The target was protein GrpE from Candidatus Nomurabacteria.

Target sequence: MDENWRKGVEYIYSQMNTVFEEYGVKAVGEVGESFDPVIHQPVEMVPTDKKEEDHKVSSVVQKGYKLGERVLRPARVNLYEYKDGDK

Starting nanobody (VHH), numbered sequentially along the chain: QVQLQESGGGLVQPGGSLRLSCAASGSTSSIGLSGWYRQVPGKERELVATISRSGSTRFADSARGRFTISRGNAKNTVYLQMNNLKPEDTAVYYCWSHGRYAEHSVTWGQGTQVTVSS

The two are predicted to dock like this:
Amino acid sequence: MDENWRKGVEYIYSQMNTVFEEYGVKAVGEVGESFDPVIHQPVEMVPTDKKEEDHKVSSVVQKGYKLGERVLRPARVNLYEYKDGDK
Amino acid sequence: QVQLQESGGGLVQPGGSLRLSCAASGSTSSIGLSGWYRQVPGKERELVATISRSGSTRFADSARGRFTISRGNAKNTVYLQMNNLKPEDTAVYYCWSHGRYAEHSVTWGQGTQVTVSS
Repeated sequence: MDENWRKGVEYIYSQMNTVFEEYGVKAVGEVGESFDPVIHQPVEMVPTDKKEEDHKVSSVVQKGYKLGERVLRPARVNLYEYKDGDK
Repeated sequence: QVQLQESGGGLVQPGGSLRLSCAASGSTSSIGLSGWYRQVPGKERELVATISRSGSTRFADSARGRFTISRGNAKNTVYLQMNNLKPEDTAVYYCWSHGRYAEHSVTWGQGTQVTVSS
């Protein structure tokens, strides 16, 4: 019973993704991406002591979507902010 | 509400330099995460440089080593110093800024044309 219901939900999700792909809608927002003000909406800055993480997405609060260059909904993300020495 | 005004664009010879300025105005005295974006006609837009409120900077590979980004003393102005300019740097440059508070969206300037041509 629970497995059949879960399989049904997974099928519906798969069909949604198939439709998105047919129309060229792509998800945006992944951890580790560099910040892009066109596709990301910052929510919170998270401190980091690693310079290579600066301005990268630390977590995705809400995925976004785009169609070609048109952003349908930006991804809501938290961003790392590097502490530059004692600054 | 923040409004952004760009200046400093223009025509320059290859190898030359330009300094773009972005001044924030409105009811706020400071801006947070900010930067520059550019649009080359017929190509995808490119994030050029960012600067955080604390002064941390990041650059696109195409700009690294040639461009610098900084803030004015009052933290309501952002500068992009562009050196050793090349024809491929020709684009409309847009200033952008995210306010200090989470509910503020990204604000964009009107754009300033940079043309690198002999």

Nothing reported here was measured; all structures and outcomes were computed.

The first candidate, H98W in CDR3, was checked in silico and looked like an improvement. His98 had rested against target Pro42, and the larger indole kept that contact while extending to target Met45. The added nonpolar coverage probably explained the gain, and this candidate became the parent.

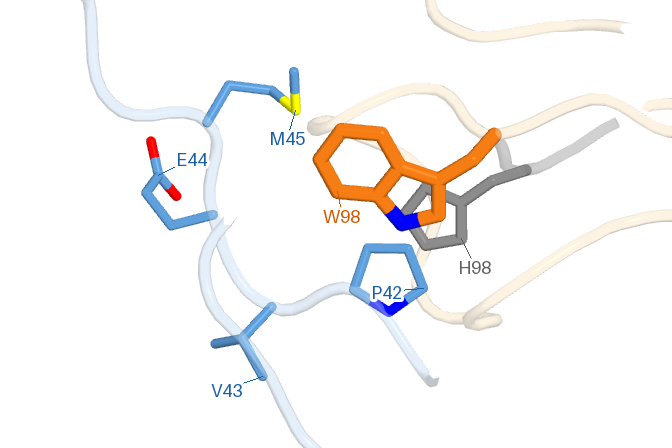
H98W beside target Pro42, Val43, Glu44 and Met45, with the old side chain gray, the new one orange and target residues blue. Throughout, dashed lines are the polar contacts of just the one model drawn; the text goes by what most predictions agree on, which may be fewer bonds.

The model suggested that T50Y, in CDR2, severely hindered recognition of the target. Thr50 had lain against target His55, whereas the tyrosine variant could not be placed with confidence. A phenol ring was probably too large for this space, and the parent was kept.

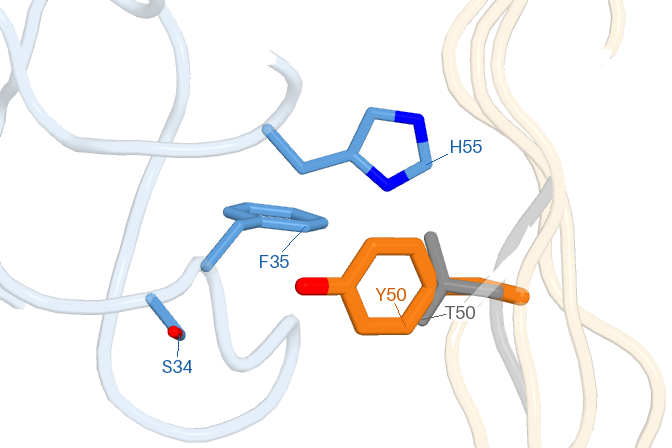
T50Y, overlaid on the parent's pose, near target Ser34, Phe35 and His55.

With S52R in CDR2 and S105G in CDR3, the nanobody ended up a much weaker predicted binder. Ser52 had been touching target His55, while Ser105 only grazed target Gln41. No reliable binding mode emerged. Arginine may have crowded the histidine or glycine may have loosened CDR3, but the two effects could not be separated.

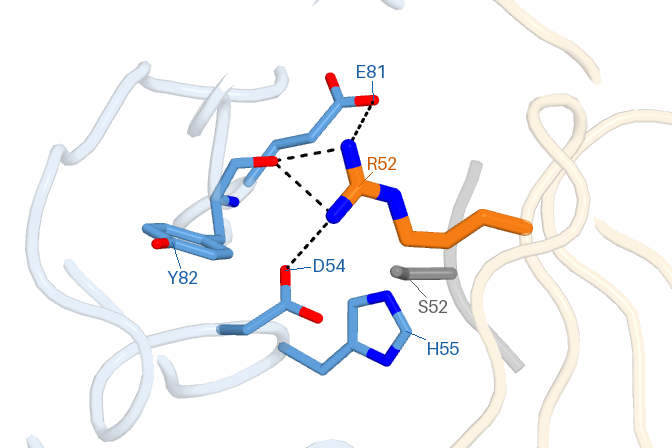
S52R near target Asp54, His55, Glu81 and Tyr82.

Where W98F and S105A were made together in CDR3, predicted affinity was roughly preserved. Phe98 kept target Pro42, gave up Met45 and met Phe35, Pro37 and Gln41 instead; Ala105 remained as peripheral as the serine. Among other shifts, the binder's Ala102 backbone gained a hydrogen bond to target Gln41, and its Val106 left target Pro37. These changes apparently balanced, and the parent stood.

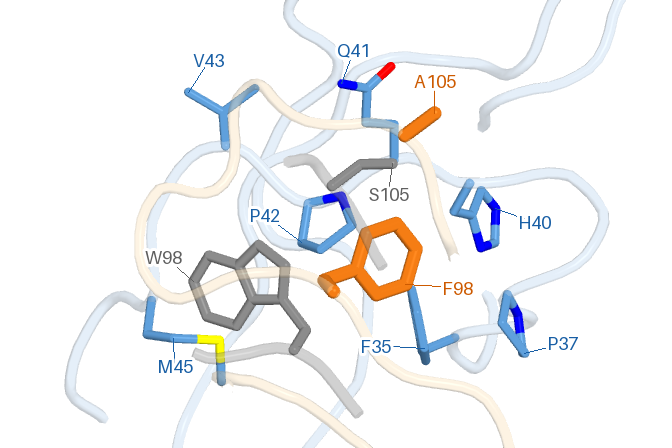
W98F and S105A with target Phe35, Pro37, His40, Gln41, Pro42, Val43 and Met45.

Against the parent, the variant combining L33A in CDR1 with S52E in CDR2 lost heavily on predicted affinity. Leu33 had spanned target Phe35 and His55, and Ser52 had touched the same histidine. The variant's placement was uncertain. Either the loss of leucine's nonpolar bulk or a longer, charged side chain beside the histidine could have been responsible.

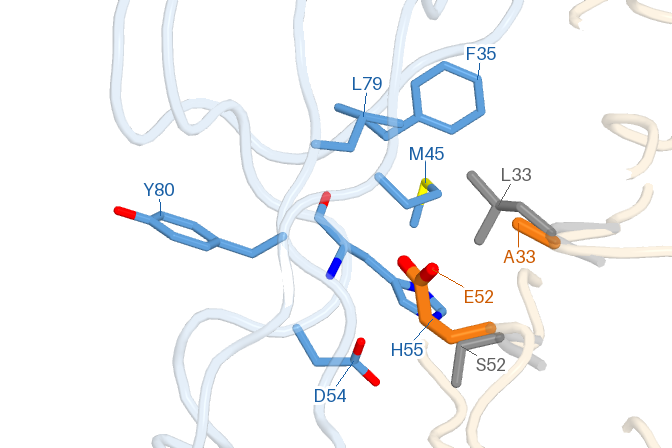
L33A and S52E, overlaid on the parent's pose, near target Phe35, Met45, Asp54, His55, Leu79 and Tyr80.

Once S52T and R58Y were made in CDR2, the binder was expected to grip the target more loosely than the parent. Both original residues had contacted target His55, and Arg58 also lay near the like charge of target Lys56. Any relief from removing that charge was not enough, and no dependable complex resulted. Either bulkier shape, the branched threonine or the aromatic ring, might have disturbed the fit.

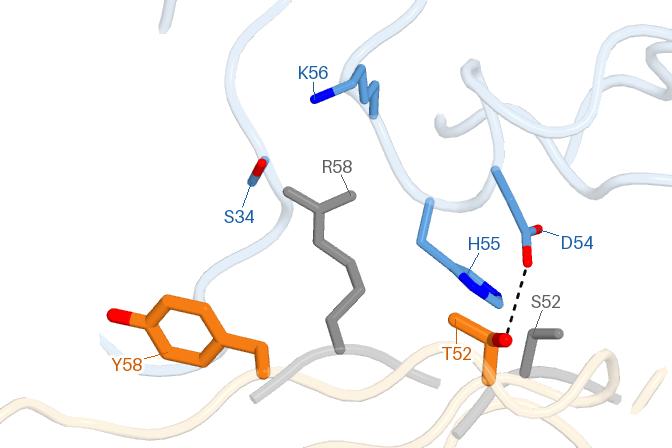
S52T and R58Y near target Ser34, Asp54, His55 and Lys56.

Evaluated computationally, L33D alone looked like a major setback. Leucine had offered a nonpolar surface to the rings of target Phe35 and His55, and with aspartate the model settled on no clear orientation. A short carboxylate would cover these rings poorly and be costly to bury, which suggested that this CDR1 position needed a hydrophobic residue.

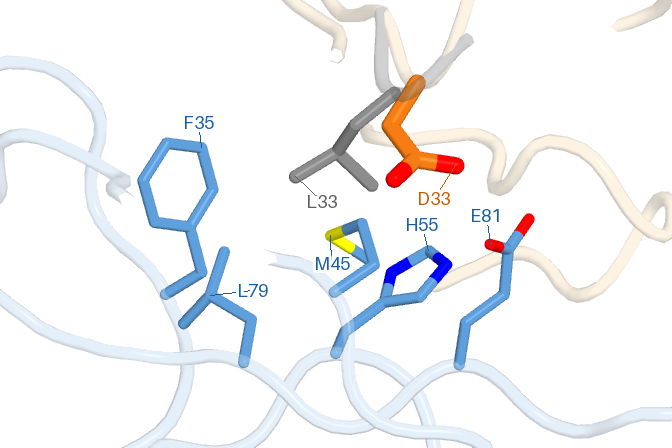
L33D, overlaid on the parent's pose, near target Phe35, Met45, His55, Leu79 and Glu81.

According to the model, S56E in CDR2 hindered recognition. Ser56 had hydrogen-bonded to target Asp54 and made a backbone hydrogen bond with target His55; the variant's contacts could not be assigned reliably. Glutamate would replace a small donor with a negative charge beside the aspartate, a plausible reason for the decline.

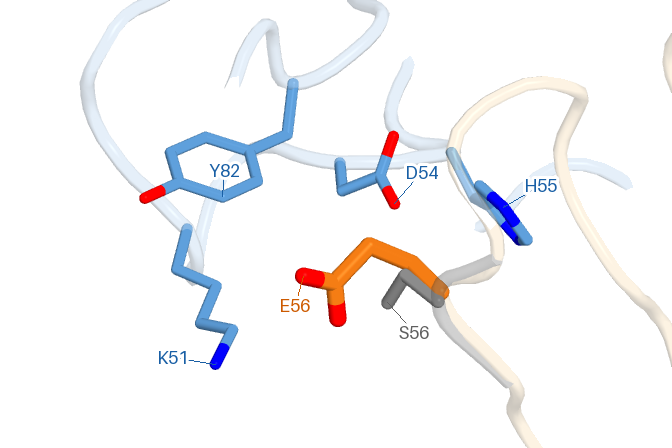
S56E, overlaid on the parent's pose, near target Lys51, Asp54, His55 and Tyr82.

Substituting T50V left a far weaker predicted binder, with no well-defined position on the target. Valine is nearly the size and shape of threonine but has a methyl in place of the hydroxyl. Bulk was therefore an unlikely explanation, and the contact with target His55 seemed to depend on a polar group.

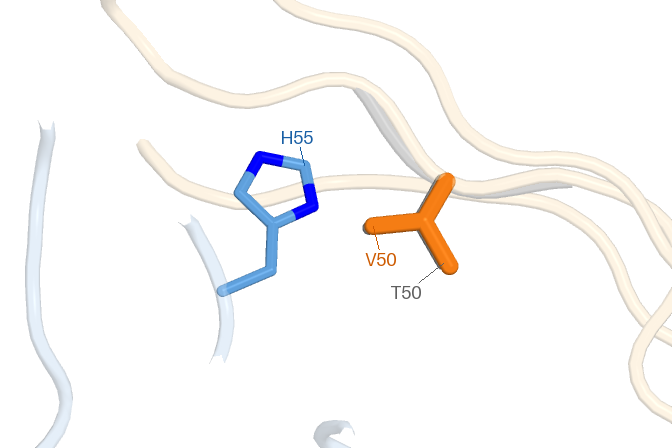
T50V, overlaid on the parent's pose, beside target His55.

When T50L was introduced, computed affinity fell sharply. The threonine's contact with target His55 gave way to an unresolved binding mode. Leucine both removed the hydroxyl and added volume, consistent with a confined, polar site.

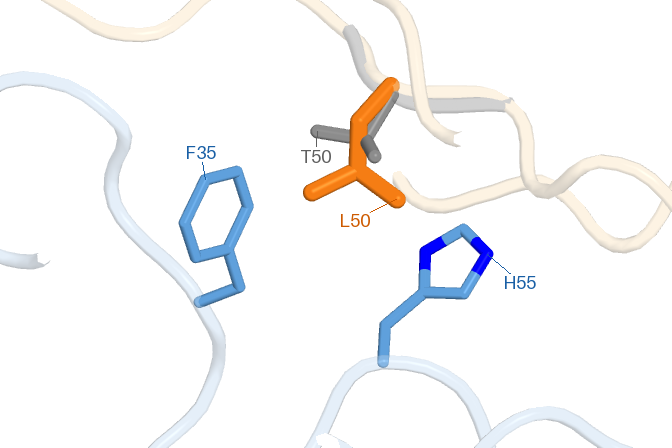
T50L, overlaid on the parent's pose, near target Phe35 and His55.

The R58K variant tied with the parent on predicted affinity. Like arginine, the CDR2 lysine lay against target His55 and remained close to the positive charge of target Lys56. A long, flexible basic side chain apparently served with or without the guanidinium group, and Arg58 was retained.

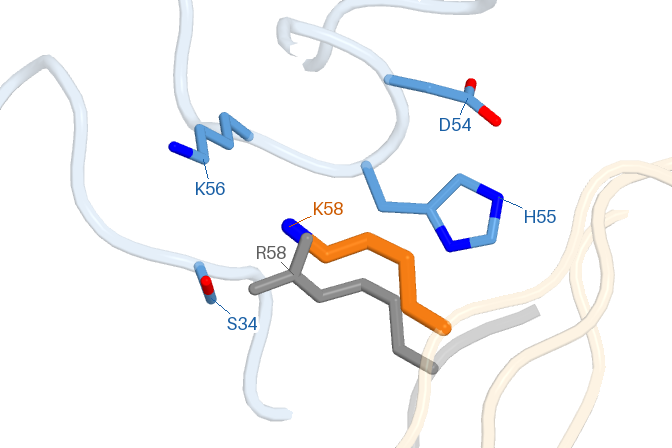
R58K near target Ser34, Asp54, His55 and Lys56.

With S52L in place, the binder was predicted to hold the target far more loosely than the parent. Serine had fitted against target His55, but the leucine variant yielded no trustworthy complex. This single mutation showed that a change at position 52 could be damaging by itself. Together with the paired mutations to arginine, glutamate and threonine, it suggested little room beyond a serine.

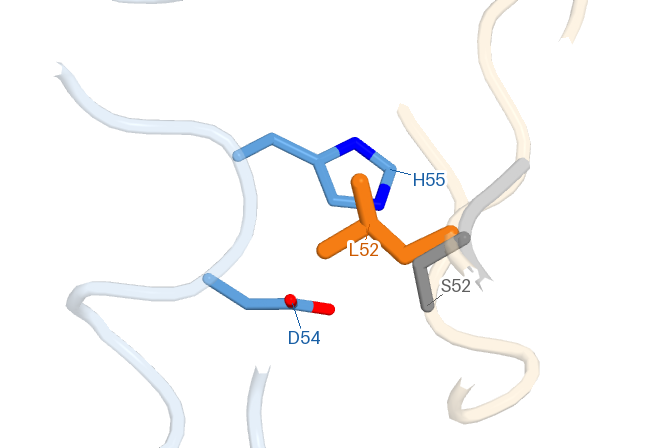
S52L, overlaid on the parent's pose, near target Asp54 and His55.

In silico, T50I appeared to be a steep downgrade, and its orientation on the target was undetermined. Isoleucine kept threonine's branching beside target His55, but was larger and lacked the hydroxyl. As with valine and leucine, a purely aliphatic side chain seemed ill suited to this histidine.

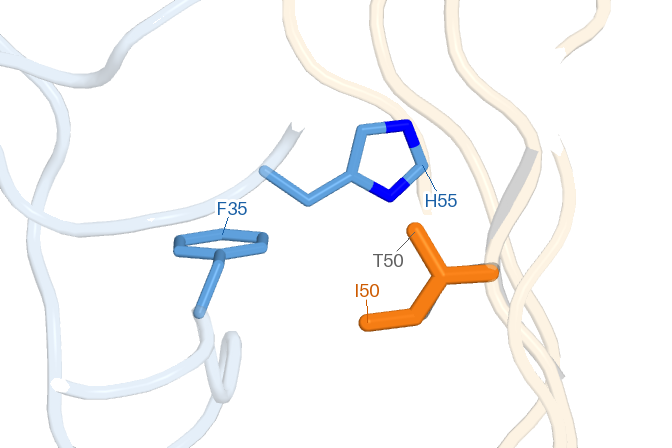
T50I, overlaid on the parent's pose, near target Phe35 and His55.

The model indicated that W96L, in CDR3, greatly impaired recognition. Trp96 had covered target Phe35 and Pro37, whereas the leucine variant was not convincingly placed. Flat aromatic faces pair well with phenylalanine and proline rings, so hydrophobicity without the indole's breadth was probably insufficient.

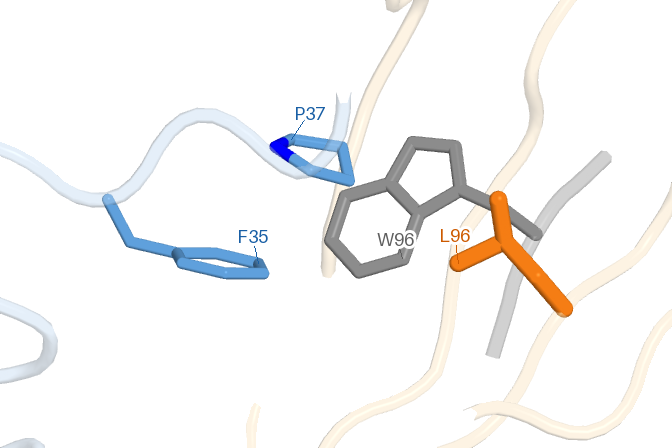
W96L near target Phe35 and Pro37.

Exchanging two residues, G32R in CDR1 and S54R in CDR2, gave a stronger predicted binder. Gly32 had made no persistent contact, but Arg32 formed salt bridges with target Glu44 and Glu81 and lay against Met45. Ser54 had only skimmed target Asp54, Glu81 and Tyr82, while Arg54 settled against Glu81. The binder's Thr50 also gained a hydrogen bond to target His55, and its Arg58 came to touch target Lys56. Positive charge reaching an acidic patch probably explained the gain, although neither mutation was tested alone. Both were carried into the new parent.

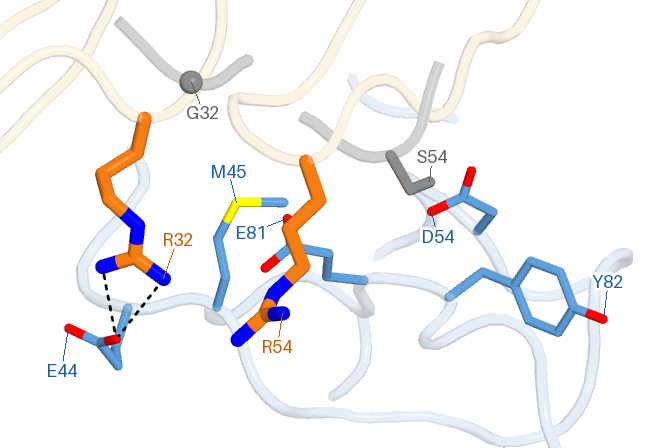
G32R and S54R with target Glu44, Met45, Asp54, Glu81 and Tyr82.

Where T50S was made, predicted affinity climbed. Serine kept the threonine's hydrogen bond to target His55 while shedding a methyl group. Nearby, the binder's Leu33 reached target Met45, and its Arg54 and Ser56 gained backbone hydrogen bonds with target Glu81 and His55, respectively, although framework Tyr37 lost its bond to target Asp36. The smaller residue may have let CDR2 seat more closely. A compact hydroxyl fitted every result at this position, since valine, leucine and isoleucine had no hydroxyl and tyrosine carried its own on a large ring. This candidate became the parent.

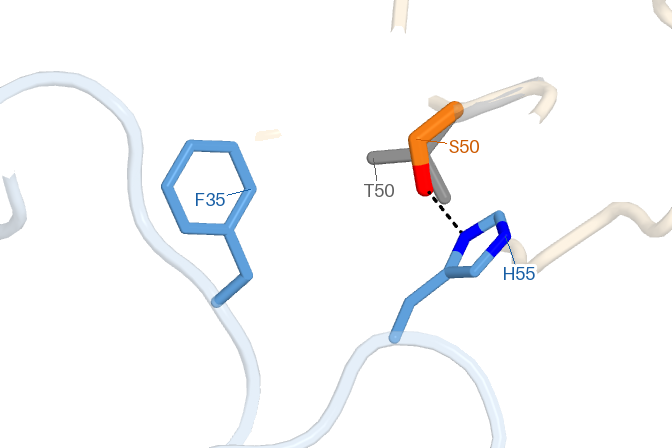
T50S near target Phe35 and His55.

Compared with the parent, the R53K variant came out about level on computed affinity. Arginine and lysine both made only glancing contact with target Glu81. The exchange preserved the charge at a marginal CDR2 position, which probably explained its neutrality, and it was not adopted.

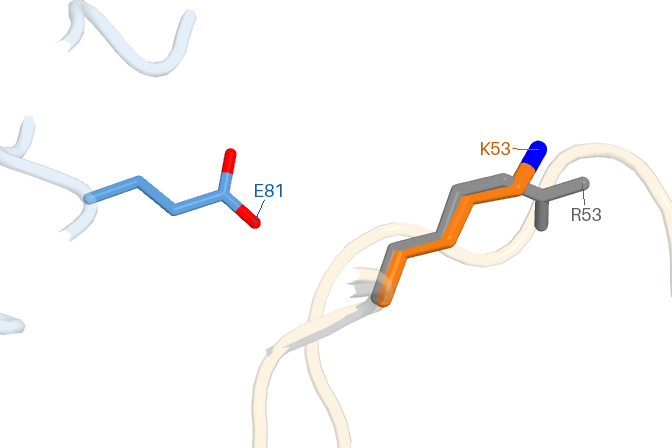
R53K near target Glu81.

After H104N was made in CDR3, the binder was expected to grip about as tightly as the parent. His104 had merely brushed target Gln41, whereas Asn104 made a backbone hydrogen bond with it, and the binder's Arg100 gained a hydrogen bond to the backbone of target Val43. The contacts did not explain why these additions brought no benefit. His104 was kept.

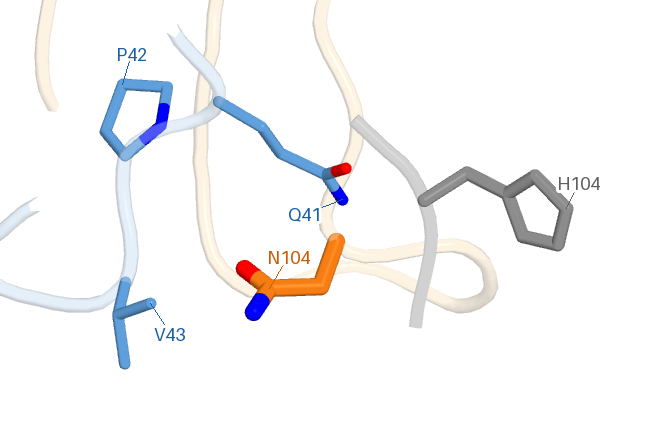
H104N near target Gln41, Pro42 and Val43.

Checked computationally, V106I in CDR3 appeared to make little difference. Val106 had touched target Pro37, and the longer isoleucine also reached Phe35 and Pro42. Both branched nonpolar residues seemed to suit this surface, but the wider contact gave no evident advantage, and the parent was unchanged.

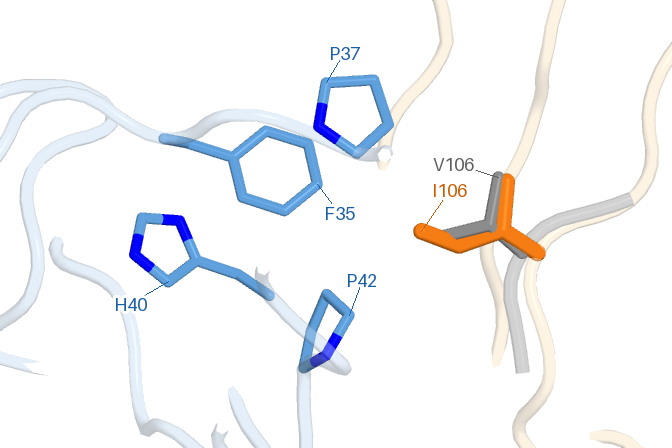
V106I near target Phe35, Pro37, His40 and Pro42.

The best design overall was the T50S candidate, which carried G32R, T50S, S54R and H98W. It was predicted to bind far better than the starting nanobody, and its interface was modelled with confidence.

Final sequence: QVQLQESGGGLVQPGGSLRLSCAASGSTSSIRLSGWYRQVPGKERELVASISRRGSTRFADSARGRFTISRGNAKNTVYLQMNNLKPEDTAVYYCWSWGRYAEHSVTWGQGTQVTVSS

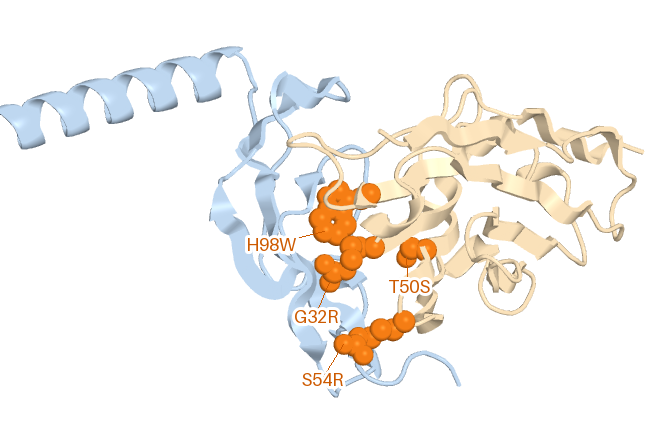
The whole final complex, with the target pale blue, the binder pale orange and side chains that differ from the start as orange spheres.

Taken together, the predictions favored broad nonpolar coverage of target Phe35, Pro37 and Val38. The binder needed aromatic Trp96 and hydrophobic Leu33, supported by Val106 and the unvaried framework residues Tyr37, Leu47 and Trp108. A large aromatic at binder position 98 suited the target stretch from Pro42 to Met45; tryptophan outperformed histidine, and phenylalanine matched tryptophan when paired with S105A.

Around target His55, the predictions favored small hydroxyl side chains, with serine at binder positions 50, 52 and 56. In the final model, Ser50 hydrogen-bonded to that histidine, Ser52 to target Glu81, and Ser56 to target Asp54 and His55. The acidic patch of target Glu44 and Glu81 favored long basic residues, with salt bridges from the binder's Arg32, Arg54 and Arg100. Conservative changes at binder positions 53, 58 and 106, and asparagine at 104, were tolerated without gain. The changes to avoid were bulky or purely nonpolar residues at binder positions 50 and 52, acidic residues at 33 and 56, and replacement of the aromatic at 96 with leucine.